The target is a bacterial HhH-GPD domain-containing protein, with this sequence: MKTDKQKAIAKAVLERYPESYSEMLGIDLAKNTPAPLFQWLNCALLMSARISASQAQRAAGALFTAGFTTPDKMAKTNWDERVKVLNKNGYARYDESTARYIADTTAKLKEDYGGDLRKLREEAGHDPEAERKLLKEFKGIGDVGADIFLREVQTAWDELYPFVDSRAAKAAENLGLDPAPKALSRLANGPGELARLLTGLVQTDLDNAGNDILKAAA

The starting design is a 63-residue minibinder: NDGDDAEKRSVEIFQKTRAILEKHRGRSDEELIDYALAEGGFAEEDAFFVVFMTTVMYENNFQ

In silico complex, binder last:
Amino acid sequence: MKTDKQKAIAKAVLERYPESYSEMLGIDLAKNTPAPLFQWLNCALLMSARISASQAQRAAGALFTAGFTTPDKMAKTNWDERVKVLNKNGYARYDESTARYIADTTAKLKEDYGGDLRKLREEAGHDPEAERKLLKEFKGIGDVGADIFLREVQTAWDELYPFVDSRAAKAAENLGLDPAPKALSRLANGPGELARLLTGLVQTDLDNAGNDILKAAA
Amino acid sequence: NDGDDAEKRSVEIFQKTRAILEKHRGRSDEELIDYALAEGGFAEEDAFFVVFMTTVMYENNFQ
Repeated sequence: MKTDKQKAIAKAVLERYPESYSEMLGIDLAKNTPAPLFQWLNCALLMSARISASQAQRAAGALFTAGFTTPDKMAKTNWDERVKVLNKNGYARYDESTARYIADTTAKLKEDYGGDLRKLREEAGHDPEAERKLLKEFKGIGDVGADIFLREVQTAWDELYPFVDSRAAKAAENLGLDPAPKALSRLANGPGELARLLTGLVQTDLDNAGNDILKAAA
Repeated sequence: NDGDDAEKRSVEIFQKTRAILEKHRGRSDEELIDYALAEGGFAEEDAFFVVFMTTVMYENNFQ
């Protein structure tokens, strides 16, 4: 496929899907600060296939029902107050094992990395393979969760750029794009737009919108 | 596959929750959680994810 055609396809994807997942949540990963990175790690955990949808959703509760987006706030929260909100709205069933799992993940971040995922980056020596390995030591972060996390964190961690995970590469191939990270990066203006493009490519597959994208690019 | 199904479901929940929060701008995080859970028609198993996203969106965009 010629480069001009690939650029037209990428433009159509970005027009239909203009935001990465972190951007949909208002998470500013480019700041490279502890709170956005923590928020994004938990999002990637919840979105990954390693935890069943019901387990993942119950697992998030302790961390996020508390209204806290940093490890310090999480440790100080009144969990019982947030459970009352769920119960008030008819969501009475909550698994205590799920709450413990989330608490264990938060405790690991605090204990091993001082509540700051940039310390994980430092321990990994800014090496993408080592970063991936350390991320997967968190309970609930498998290959899919690590891929979702790293896909967008390349916005802030320049050693990752250009990063293309296997799911995004497959989505690129399904549209007839060259899936090589270097080739895909030429279709985007920097790591932030690459993260948006990759997210949009995956969403194109998830929505079965490939033919619509190709039509729009024509 | 189960990974694709989980991700697609998550994106749908993102979009619906954000639309509810936009409708109710200016409310507290507890009120926005109440609105999202009351108006969203979400399945019981999605409730925590809705609370997660409301909390993060509130902190970043809806304070």

The binder meets the site with three helices. Helix 1 lies against target Tyr21, Met47 and Leu206, with salt bridges to Glu19, Arg151 and Arg167. Helix 2 runs along the target stretch from Arg82 to Tyr91, and helix 3 covers a largely hydrophobic surface that includes target Leu25, Ile27, Cys43 and Leu46. All structures and outcomes here are computed, so each verdict reflects a predicted interface rather than a laboratory measurement.

Trial 1, R18K, is predicted to destabilize the complex relative to the start. Binder Arg18, on helix 1, forms a salt bridge with target Glu19, and lysine keeps it. Elsewhere, binder Val11 gains contact with target Gln203, while binder Glu59 loses its bridge to target Lys73. Charge alone seems insufficient, and arginine's longer reach and broader hydrogen-bonding group may suit this spot better. Arg18 stays.

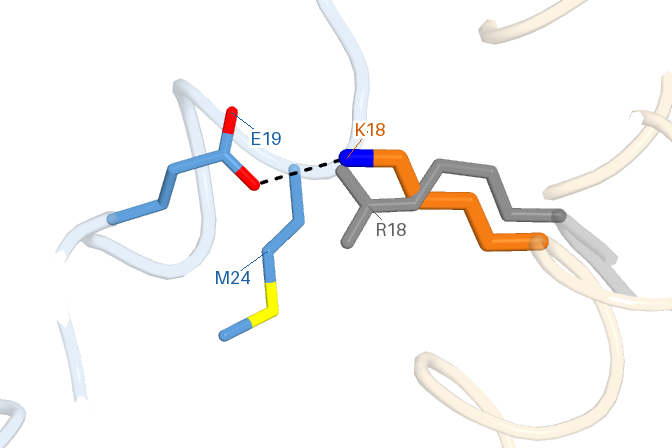
R18K beside target Glu19 and Met24, with the old side chain in gray, the new one in orange and target residues in blue. Here and below, any dashes link polar atoms that lie close in one sampled model; only those that persist from model to model count as bonds in the text.

In trial 2, F42R is computed to be strongly unfavorable. Binder Phe42 sits in the loop before helix 3, where its backbone hydrogen-bonds to target Tyr91. The variant cannot be placed reliably on the target, so its contacts are unknown. Arginine has the same backbone atoms, which suggests that the ring matters indirectly, perhaps by holding the loop in shape.

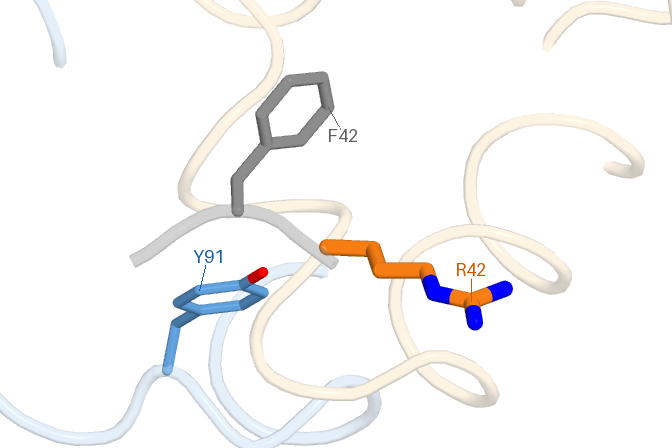
F42R near target Tyr91, with the variant laid onto the earlier design's pose.

Trial 3 is E30N, and predicted binding is essentially unchanged. Binder Glu30, on helix 2, has no consistent partner on the target, and asparagine only grazes target Glu81, Arg82 and Val85. Removing a charge this peripheral appears to matter little, and the substitution is not kept.

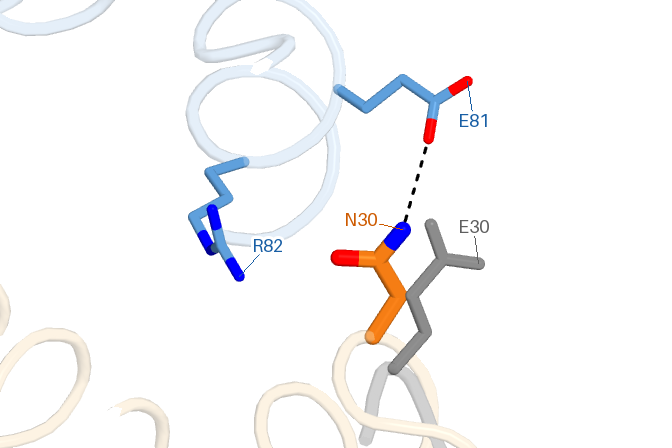
E30N with target Glu81 and Arg82.

A38S, in trial 4, is predicted to be harmless. Alanine and serine at this helix 2 position both just brush target Asn89, so the added hydroxyl seems to find nothing useful to do. The starting design remains the running best.

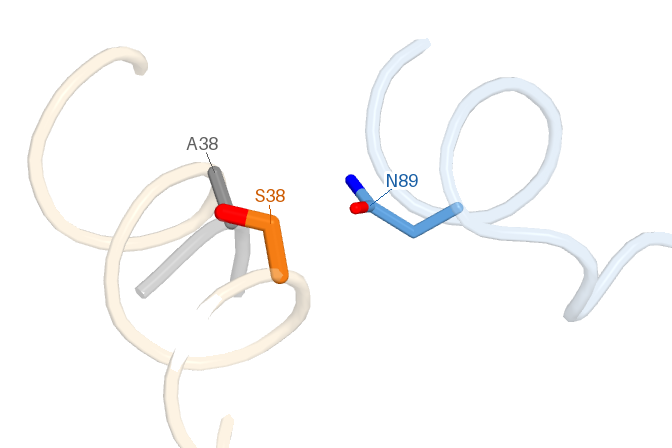
A38S next to target Asn89.

Trial 5, Q15R, is predicted to stabilize the complex. Binder Gln15, on helix 1, makes no lasting contact, whereas arginine hydrogen-bonds to target Gln203 and forms a salt bridge with Asp207. The longer, positively charged side chain probably helps by reaching an acidic partner that glutamine leaves unused. This variant becomes the running best.

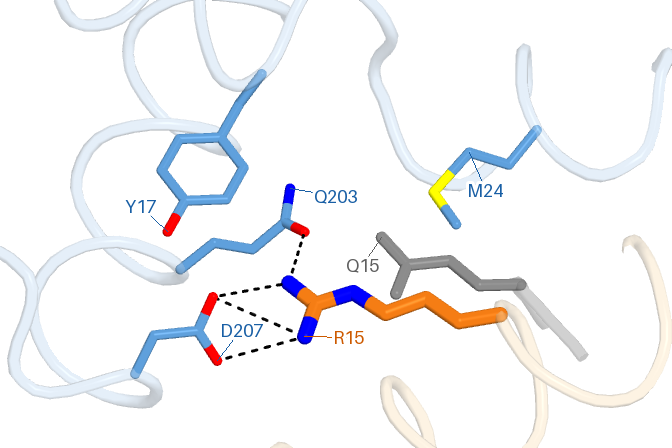
Q15R among target Tyr17, Met24, Gln203 and Asp207.

With D46M in trial 6, predicted binding is sharply reduced. Binder Asp46, early in helix 3, has no persistent contact with the target, and the methionine variant yields no trustworthy bound arrangement. The contacts therefore do not explain the loss. One possibility is that aspartate supports the binder's own fold, as acidic residues often do near the start of a helix.

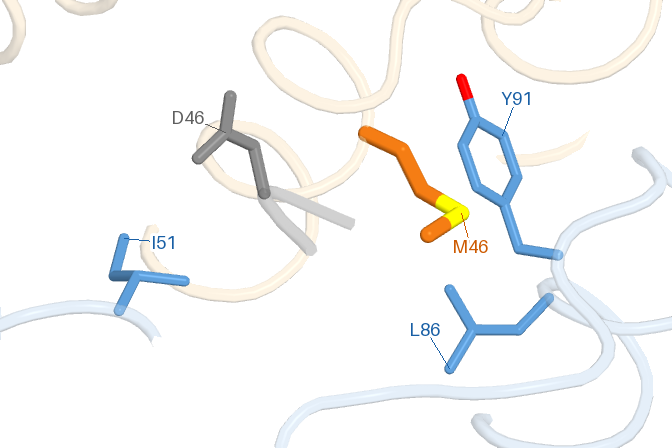
D46M superimposed on the earlier design's pose, with target Ile51, Leu86 and Tyr91.

Trial 7 makes F14I, which is computed to be favorable. Binder Phe14, on helix 1, rests against target Tyr21, Met24, Leu25, Cys43 and Met47, and isoleucine keeps only the methionines in this model. Meanwhile, binder Glu7 gains a salt bridge to target Arg167, binder Arg18 bonds to the backbone of target Met24, and binder Phe48 meets target Gln57. Binder Glu30 no longer sits close to the like-charged target Glu81, though binder Glu44 loses its hold on target Arg93. The smaller side chain may let the whole binder settle more comfortably. F14I joins Q15R in the running best.

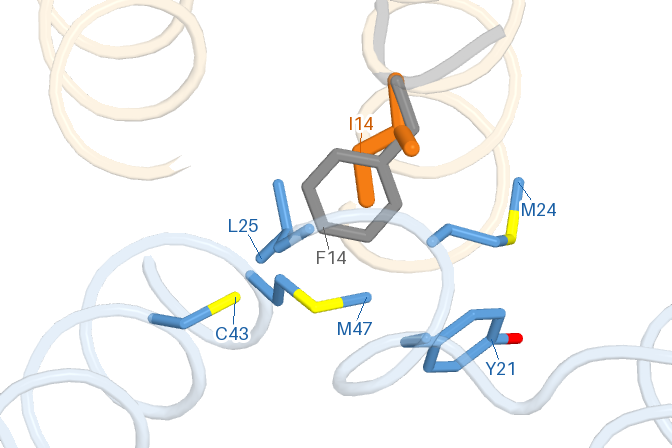
F14I with target Tyr21, Met24, Leu25, Cys43 and Met47.

V11L, in trial 8, leaves predicted binding about the same. Binder Val11, on helix 1, touches target Tyr21, Gln203 and Leu206. Leucine trades Leu206 for Met24, and binder Phe52 picks up target Leu63. This looks like an even exchange of hydrophobic contacts, and valine stays.

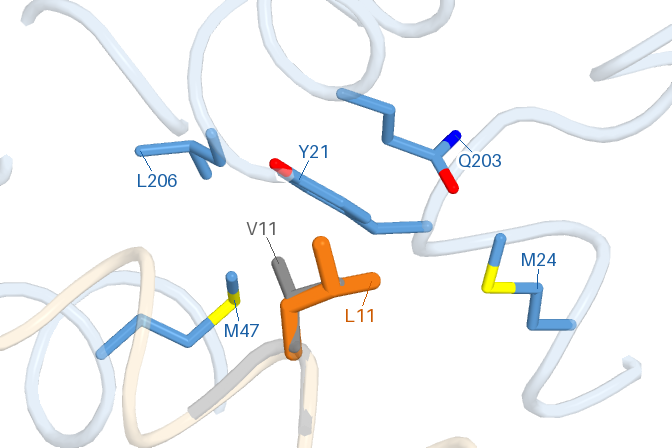
V11L surrounded by target Tyr21, Met24, Met47, Gln203 and Leu206.

In trial 9, N61L is predicted to be helpful. Binder Asn61, near the end of helix 3, only skims target Leu25 and Gly26, while leucine settles against both. A nonpolar side chain likely covers this patch better than an amide that prefers water. Binder Phe48 loses its contact with target Gln57, but N61L is carried forward with Q15R and F14I.

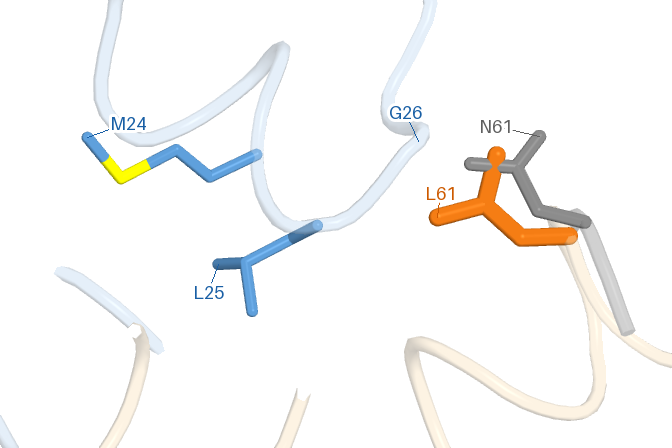
N61L alongside target Met24, Leu25 and Gly26.

Trial 10, N60Q, is predicted to be harmful. Binder Asn60, on helix 3, lies against target Gly26 and hydrogen-bonds to Gln39 and the backbone of Leu25. Glutamine keeps the Gly26 contact but loses the hydrogen bonds, and binder Val51 parts from target Phe64. The extra methylene probably carries the amide past its partners, so Asn60 is retained.

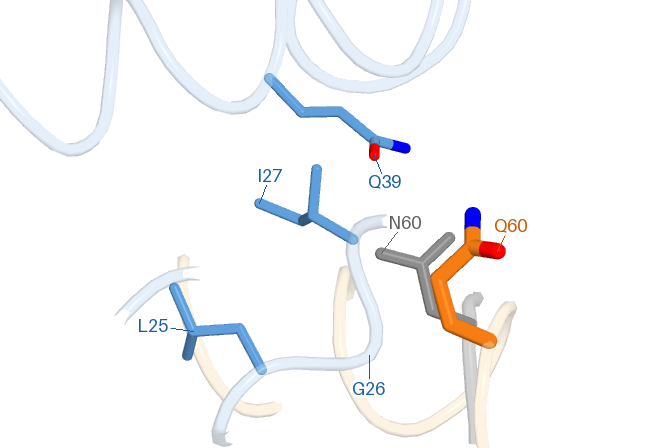
N60Q with target Leu25, Gly26, Ile27 and Gln39.

L37F, in trial 11, is computed to be roughly neutral. Binder Leu37, on helix 2, nestles against target Leu86, Asn89 and Tyr91, whereas phenylalanine holds no consistent contact. Farther away, binder Asn60 gains a hydrogen bond to the backbone of target Gly26. Either the leucine contacts contribute little or the distant gain offsets their loss. The running best is unchanged.

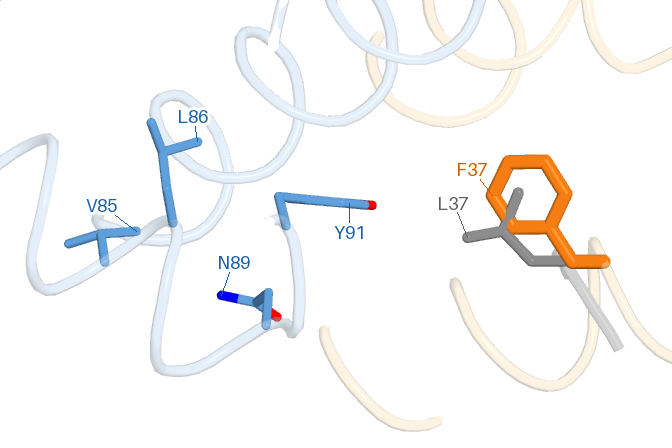
L37F near target Val85, Leu86, Asn89 and Tyr91.

Trial 12 tests L37T at the same position, and predicted binding again holds about level. Threonine gives up leucine's partners and touches target Gln57, while binder Asp4 and Glu7 gain contact with target Leu206. With both a large aromatic and a small polar residue tolerated, position 37 appears permissive. Leucine stays in place.

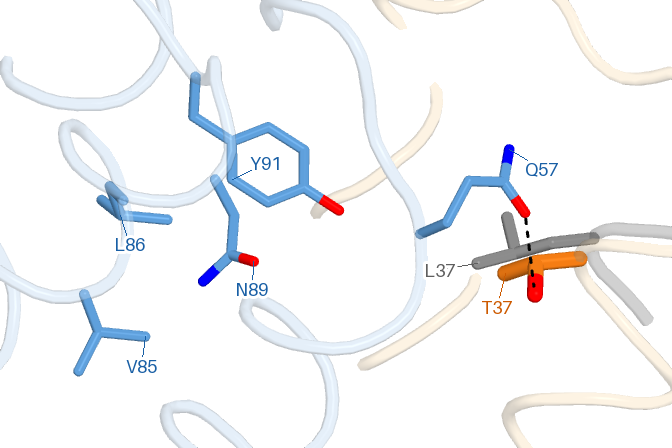
L37T with target Gln57, Val85, Leu86, Asn89 and Tyr91.

In trial 13, L61Y is predicted to destabilize the complex. Like binder Leu61, tyrosine contacts target Leu25 and Gly26, and it adds a hydrogen bond to the backbone of Glu23, so the contacts alone do not account for the result. The rigid ring may fit less well, or its hydroxyl may cost more to remove from water than the bond repays. Leu61 is kept.

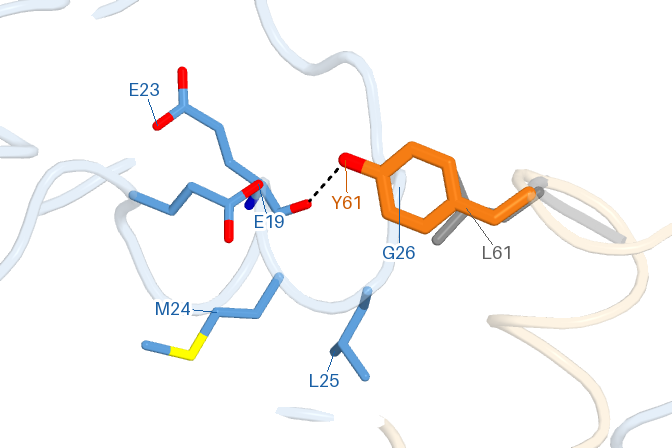
L61Y beside target Glu19, Glu23, Met24, Leu25 and Gly26.

Trial 14, V11H, is computed to be unfavorable. Histidine keeps valine's contacts with target Tyr21 and Gln203, loses Leu206, and hydrogen-bonds to Gln203 and Asp207. Binder Arg15 loses its own bond to target Gln203, and binder Phe48 leaves target Thr98. New contacts from binder Glu7 and Lys8 to target Leu206, and from binder Asn60 to target Gly26, do not make up the difference. A polar ring may be a poor replacement for nonpolar surface here, and the substitution is dropped.

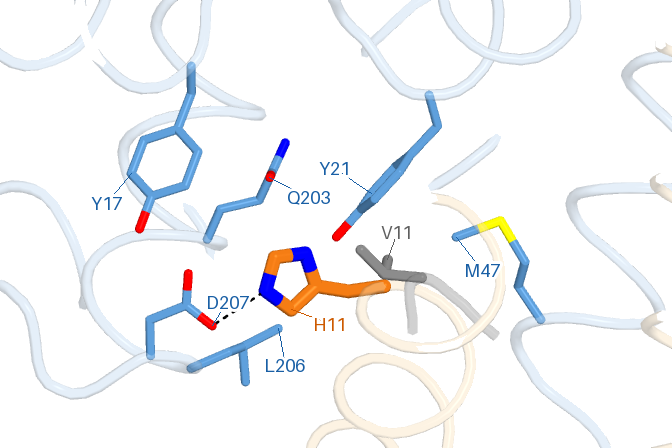
V11H among target Tyr17, Tyr21, Met47, Gln203, Leu206 and Asp207.

With E45F in trial 15, predicted binding is reduced. Binder Glu45, near the start of helix 3, sits against target Ala53. Phenylalanine instead meets target Ile51 and Asp95, and binder Val51 loses contact with target Phe64. The bulky ring may nudge the helix out of position, or the helix may miss its acidic residue. Glu45 stays.

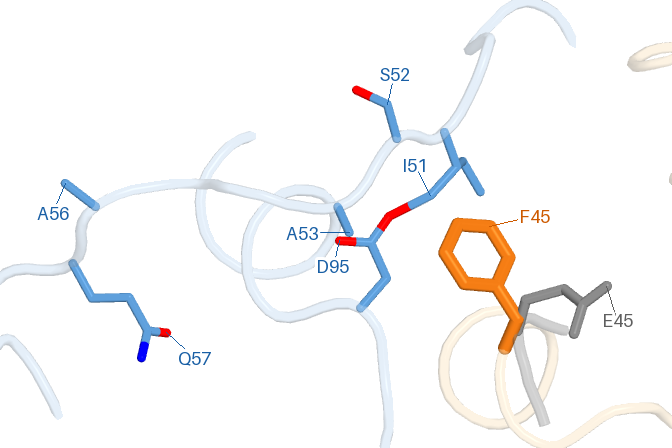
E45F with target Ile51, Ser52, Ala53, Ala56, Gln57 and Asp95.

Trial 16, V11W, is predicted to be harmless but no real help. Tryptophan retains valine's contacts with target Tyr21, Gln203 and Leu206, extends to Tyr17, Met24 and Asp207, and hydrogen-bonds to Asp207. Binder Arg18, Val56 and Glu59 also gain contacts with target Met24, Leu25 and Lys73, respectively. As with histidine, binder Arg15 loses its bond to target Gln203. Tryptophan's broader nonpolar surface may repay that cost where histidine's cannot, but only enough to break even, so valine remains.

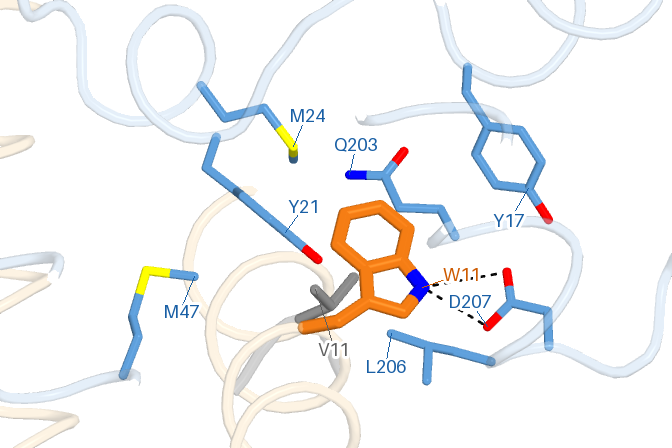
V11W with target Tyr17, Tyr21, Met24, Met47, Gln203, Leu206 and Asp207.

The best design overall is Q15R+F14I+N61L. Its interface is modelled with confidence, and its predicted binding is greatly improved over the start.

Its sequence is: NDGDDAEKRSVEIIRKTRAILEKHRGRSDEELIDYALAEGGFAEEDAFFVVFMTTVMYENLFQ

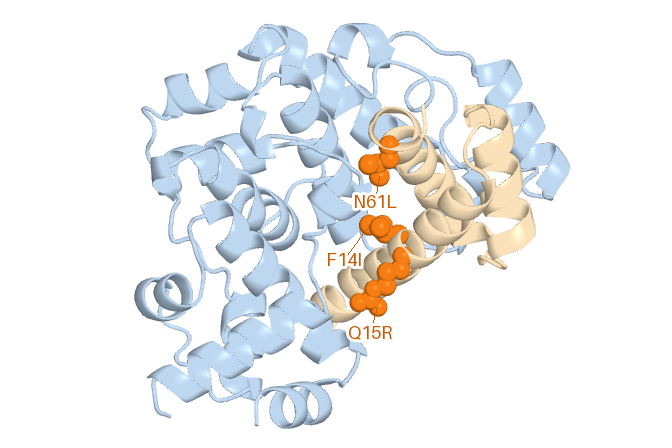
The whole final complex, with the target in pale blue, the binder in pale orange and the side chains of Q15R+F14I+N61L as orange spheres.

For this target, the predictions favor a hydrophobic center bordered by well-placed polar groups. On binder helix 1, that means arginine at 15 to reach target Gln203 and Asp207, arginine over lysine at 18 facing target Glu19, and isoleucine over phenylalanine at 14 against target Met24 and Met47. At the end of helix 3, they favor asparagine at 60 for its hydrogen bonds, and leucine over asparagine or tyrosine at 61 to cover target Leu25 and Gly26.

Binder Phe48, Phe49, Phe52, Met53, Val56 and Met57 supply much of the modelled hydrophobic face, while Glu7, Asp29 and Asp34 pair with target Arg151, Arg82 and Lys88, respectively. None of these positions is varied, so their importance is inferred from the structure alone. Binder positions 30, 37 and 38 tolerate the substitutions tried, and position 11 accepts valine, leucine or tryptophan.

The predictions argue against histidine at 11, glutamine at 60 and phenylalanine at 45, and most strongly against F42R and D46M. Phe42 and Asp46 are worth preserving even though their side chains show no steady contact with the target, since they may maintain the shape that presents the rest of the interface.